# Side-chain swaps in a nanobody against a bacterial peroxiredoxin

The target is a bacterial thioredoxin-dependent peroxiredoxin, an enzyme that reduces peroxides.

Target sequence: MTTATAAPETTPISLGSIAPDFSLPDSENKQWKLSKFLGKKPVALFFYPLDWSPTCTKENACFSRDLSRFGKCAEVAGISIDSVWSHKAWKTHMGLNHTLLADMQRKVCKAYGLYFPDANISQRATVLIGKNGKIAWVHVEPDITKERDYKELEDQLAKLQ

Starting nanobody: QVQLAESGGGLVQAGGSLRLSCAASGRTSSILRMGWFRQAPGKERDFVAGIVVSKGITYYADSVKGRFTITRDNYKNTLYLQMDSLKPEDTAVYYCKGGYYDKDKKQFYEVWGQGTLVTVSS

Folding the sequences together gives this model.
């Protein structure tokens, strides 16, 4: 069987692939670059559709409160297609304290195969990158309205120790 | 589904003012947030201002803060951008954006208007 290759931007990145490097502005408009963290500890990328939605707000608030558990094991960043200024306002309003990265041009979600073109947003997904710079785990949430299973994320992070 | 239509663009001298409008139609009660973006020739789309519909929270790019004001008329389902103290660097196509949730498709969507041109002459 010959399958037509799905556009790279809509097919989630494969386990074992080299993670595409990128630089995105955080909510303070400072550049956050993936390759600065590789070799030191794993990186967890927390892709979500939109700031200010009820599901994304609950999920990011919970994650921010539990940051010490994840931050011991991995460098953690949330990514959405929202602007730096949306992230800053949202963090302030909700009291969020984890890193949020602005992928306004959709370049990073496309590079990771997590772009949903019909809706012009990122899918809800978790990507773990090992210290060796390779994709260690990818999980795309089948129901975009449901929160991530943090137990599974914790288990996968433990495997990267 | 939601449709957006911008109006109010045009040519204005530096220091002048314009008000842009964005009329929303369709399932407008499902809109969660709206905003304005702009694209200057040869440049990528850039954020201007946003509003969270349910709470009325507004936020602005630093480059327009204090000069531009975003507001929304809930009765008319119309978003506005009042642009004062305009500069030549504000020249761009301005796009209205809306984010909404479609409960039938169980999916979040972003929708854009077609854009309205603002030219600021020196």

The site spans the target's L50–T55 stretch, the D82–H93 region, and loops around R106 and A119. Numbering is sequential along each chain, not by an antibody scheme.

Every structure here is a model, and every binding effect is predicted from those models, not measured. Each mutant is built on the incumbent, the best design so far.

## Y109→R

When Y109→R in CDR3 is modeled, the complex is strongly destabilized. The tyrosine lies against target D118 and A119, whereas the arginine mutant has no reliable pose. A positive charge near D118 looks attractive, but it apparently cannot replace the ring.

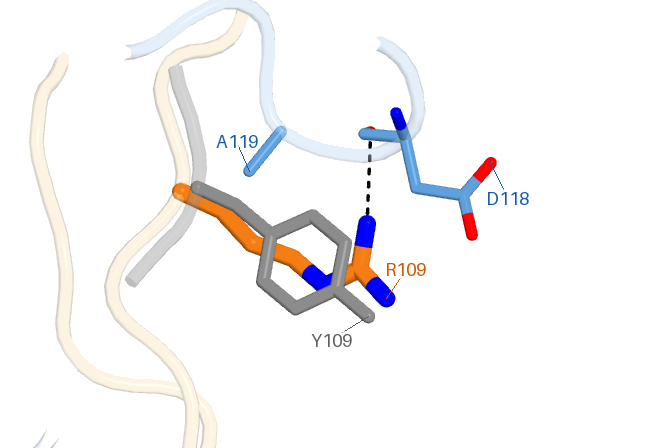
Y109→R beside target D118 and A119, with the old side chain gray, the new one orange and target residues blue. Dashes in these pictures mark polar contacts in a single prediction; the discussion ignores those that don't recur across predictions.

## Q107→H and Y109→P

Against the incumbent, Q107→H with Y109→P is predicted to give a far poorer binder. These CDR3 positions originally meet target F116 and I144, and D118 and A119, respectively. The mutant cannot be placed with confidence. Proline may distort the loop, though neither swap is isolated.

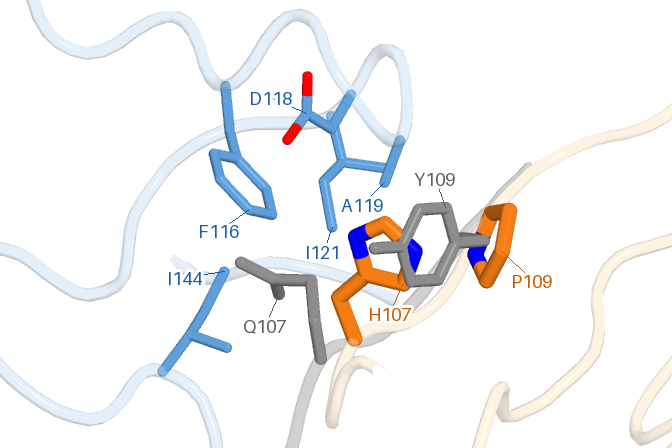
Q107→H and Y109→P near target F116, D118, A119 and I144.

## L32→F

Entry — L32→F in CDR1: a predicted improvement on the incumbent. Leucine only grazes target S53, while phenylalanine reaches L50, W52 and S53. The broad ring probably covers this partly hydrophobic patch better, even though binder F108 and E110 let go of L50. F32 is carried forward.

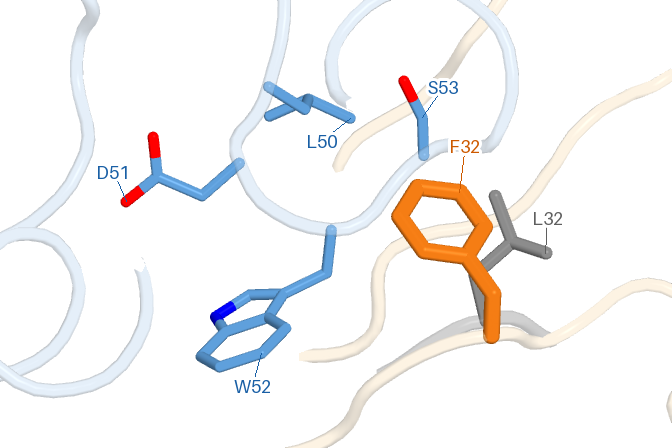
L32→F beside target L50, W52 and S53.

## V52→I and Y109→S

When V52→I in CDR2 and Y109→S are modeled together, the complex is greatly destabilized. The valine rests on target W52, and the tyrosine on D118 and A119. No dependable pose emerges, and the cause could be added bulk, the missing ring, or both.

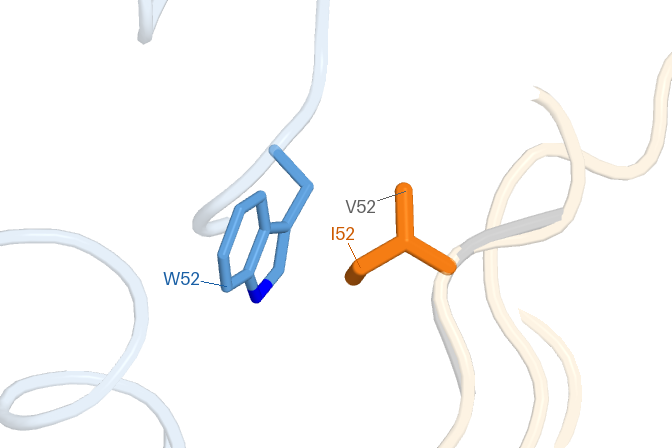
V52→I near target W52, with the mutant laid onto the earlier pose.

## F32→L and R33→E

Against the incumbent, F32→L with R33→E in CDR1 is predicted to leave binding about unchanged. Leucine retreats to target S53. Glutamate touches W52 but gives up arginine's contact with L50, hydrogen bond to the D51 backbone and salt bridge to D82.

Gains elsewhere may compensate: binder Y59 and E110 hydrogen-bond to target S86 and N120, F108 regains L50, and E110 no longer sits near the like charge of D82. The incumbent stays.

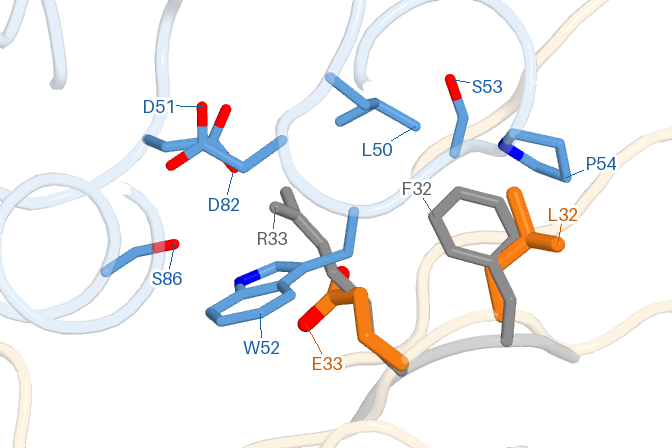
F32→L and R33→E among target L50, D51, W52, S53 and D82.

## M34→E

Entry — M34→E in CDR1: a large predicted regression. Methionine has no consistent target contact, yet the mutant lacks a credible pose, so contacts do not explain the result. This position usually points into a nanobody's core, where a charge could disturb the fold.

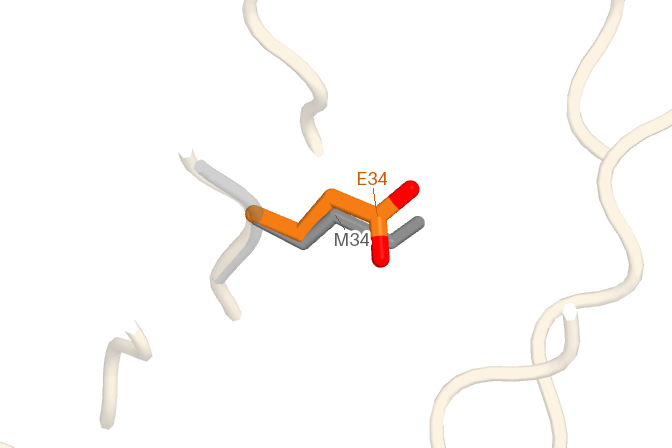
M34→E laid onto the earlier pose, with no target residue close enough to draw.

## Y59→Q

When Y59→Q in CDR2 is modeled, the complex is destabilized. Glutamine keeps tyrosine's contacts with target W85, S86 and A89 but loses W52. Aromatic surface between the two tryptophans seems to matter more than the contact binder F47 gains with target M104.

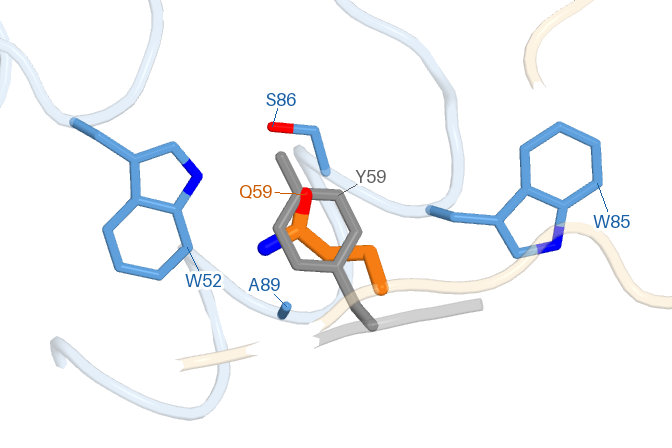
Y59→Q among target W52, W85, S86 and A89.

## V52→A and E110→M

Against the incumbent, V52→A with E110→M is predicted to give a much poorer binder. Alanine still touches target W52. In CDR3, methionine finds target L50 and removes the like charge near D82, but forfeits the salt bridge to R106 and a backbone hydrogen bond with A119.

Framework F37 and E44 also lose their packing on target M104 and Q105. The lost polar anchor is a plausible cause, though alanine may share the blame.

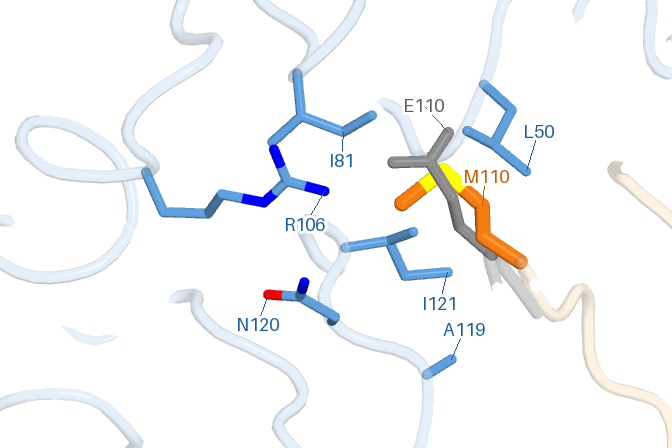
E110→M near target L50, R106 and A119.

## G99→D

Entry — G99→D in CDR3: a predicted improvement. Glycine has no lasting target contact, while aspartate touches L50. Binder R33 trades target L50 and the D51 backbone for W52 and a hydrogen bond to S86. Binder E110 gains a hydrogen bond to target N120, and E44 loses its salt bridge to target K107.

An acid beside leucine hardly explains the gain, so replacing flexible glycine may instead settle the loop. D99 is carried forward.

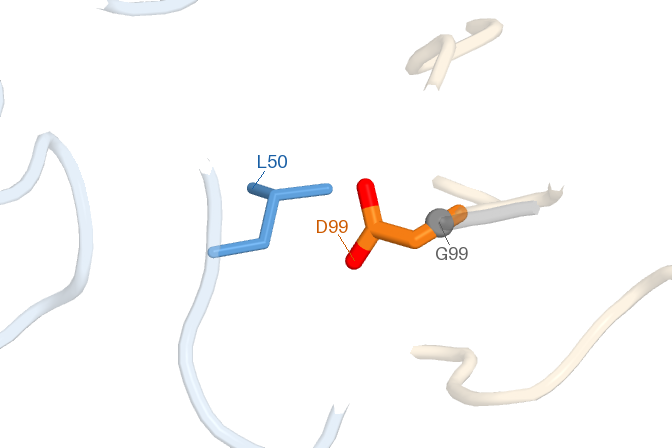
G99→D beside target L50.

## D99→W and Y109→L

When D99→W and Y109→L are modeled together, the complex is sharply destabilized. The original CDR3 residues meet target L50, and D118 and A119, respectively, but the mutant's placement is uncertain. Tryptophan may crowd the loop, or leucine may be a poor substitute for the ring.

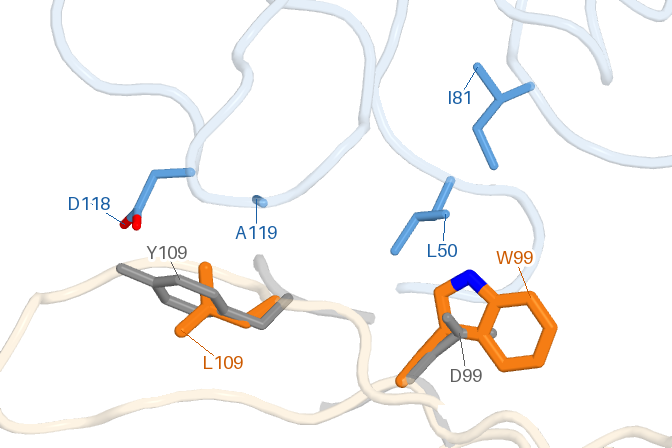
D99→W and Y109→L near target L50, D118 and A119, laid onto the earlier pose.

## F108→L

Against the incumbent, F108→L in CDR3 is predicted to leave binding essentially unchanged. Leucine meets target P49, S53 and I144 just as phenylalanine does, although binder Q107 slips off I144. A smaller hydrophobic group seems sufficient for these contacts. The incumbent keeps F108.

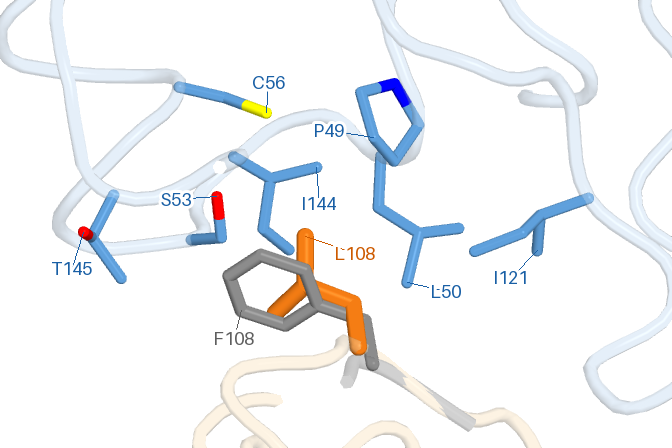
F108→L among target P49, S53 and I144.

## F32→W and F108→Y

Entry — F32→W with F108→Y: a predicted improvement. Tryptophan retains target L50, W52 and S53 and extends to P54. Tyrosine leaves P49 and I144, keeps S53, picks up L50 and P54, and hydrogen-bonds to T55, including its backbone. Binder D99 and Y101 lose target L50 and T145.

A wider ring and an added hydroxyl both plausibly suit this stretch, and their contributions cannot be separated. Both swaps are carried forward.

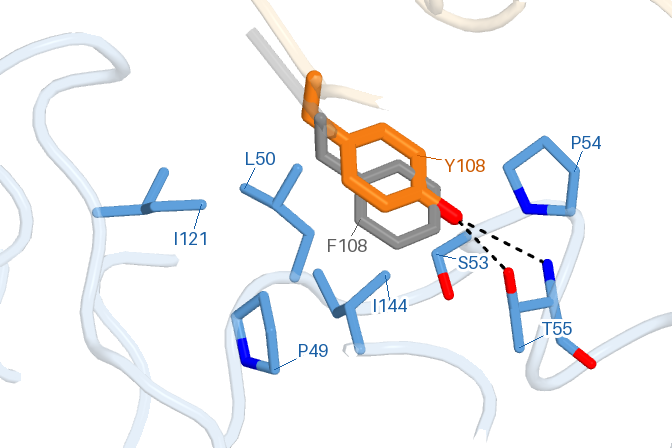
F108→Y near target L50, S53, P54 and T55.

## Y108→W and Y109→S

When Y108→W and Y109→S are modeled together, the complex is heavily destabilized. The pose shifts, and tryptophan meets target P49 and I144, abandoning L50, S53, P54 and the hydrogen bonds to T55. Serine makes no regular contact, but Y109 itself only brushes target D118 in this incumbent. Losing the T55 bonds may hurt, as may removing a ring that could support CDR3.

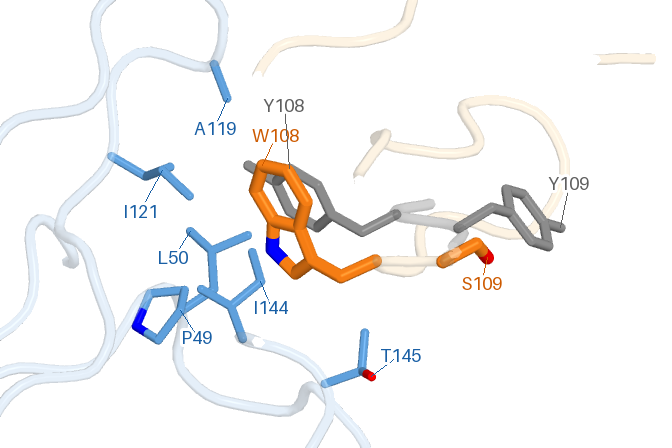
Y108→W and Y109→S near target P49, A119 and I144, with the old binder laid onto the new pose.

## R33→I

Against the incumbent, R33→I is predicted to give a far poorer binder. Isoleucine keeps target W52 but loses the D51 backbone hydrogen bond and the D82 salt bridge, while binder D99 now lies close to D82's like charge.

Arginine may matter here partly by offsetting those acids. That would fit the earlier tolerance of R33→E, which came alongside F32→L and before D99 was present.

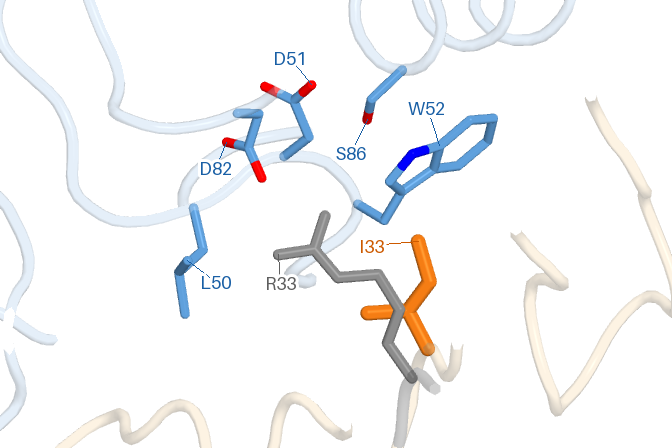
R33→I near target D51, W52 and D82.

## V52→F

Entry — V52→F in CDR2: a large predicted regression. Valine sits against target W52, but the phenylalanine mutant finds no trustworthy pose. Although two rings could stack, there is probably too little room here.

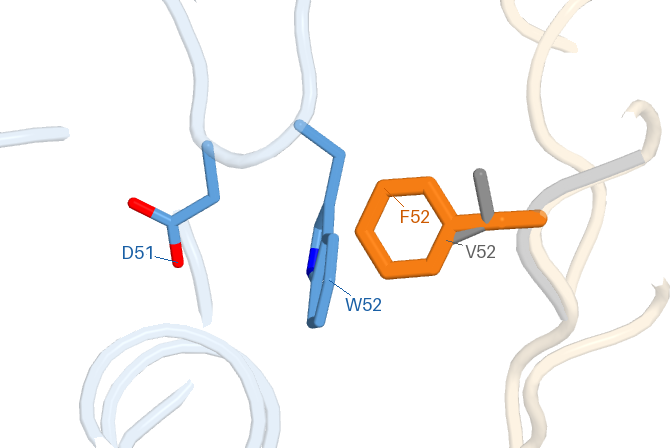
V52→F near target D51 and W52, laid onto the earlier pose.

## What the predictions favor

The best design carries L32→W, G99→D and F108→Y. It is predicted to bind far better than the start, with a confidently modeled interface.

Final nanobody: QVQLAESGGGLVQAGGSLRLSCAASGRTSSIWRMGWFRQAPGKERDFVAGIVVSKGITYYADSVKGRFTITRDNYKNTLYLQMDSLKPEDTAVYYCKGDYYDKDKKQYYEVWGQGTLVTVSS

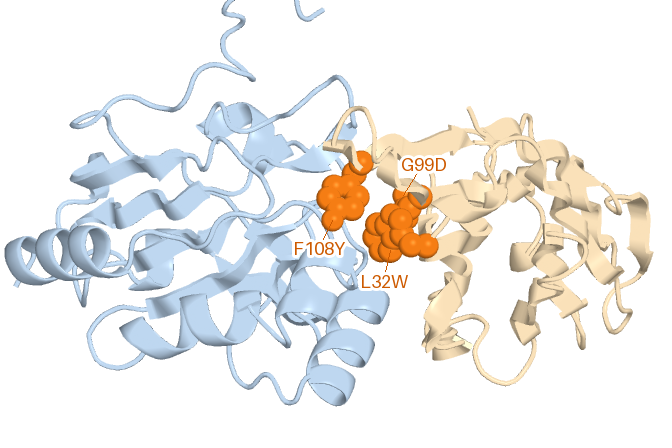
The whole final complex, with the target pale blue, the binder pale orange and side chains that differ from the start as orange spheres.

The predictions favor aromatic coverage of target L50–P54, with a large ring at binder position 32 and a tyrosine at 108 that also hydrogen-bonds to T55. Around target W52, they favor compact V52 and aromatic Y59. Framework F37 and F47 cover target M104 and W85, though neither was swapped.

The preferred polar anchors are binder R33 against target D51 and D82, and binder E110 against target R106 and N120. Aspartate is favored over glycine at binder position 99, perhaps for loop shape.

On the binder, the models argue against charge at 34, a bulky ring at 52, and a hydrophobic replacement for R33 when D99 is present. Y109 is best kept despite its slight final contact: every mutant replacing it is predicted to be far worse, although only arginine was tried alone.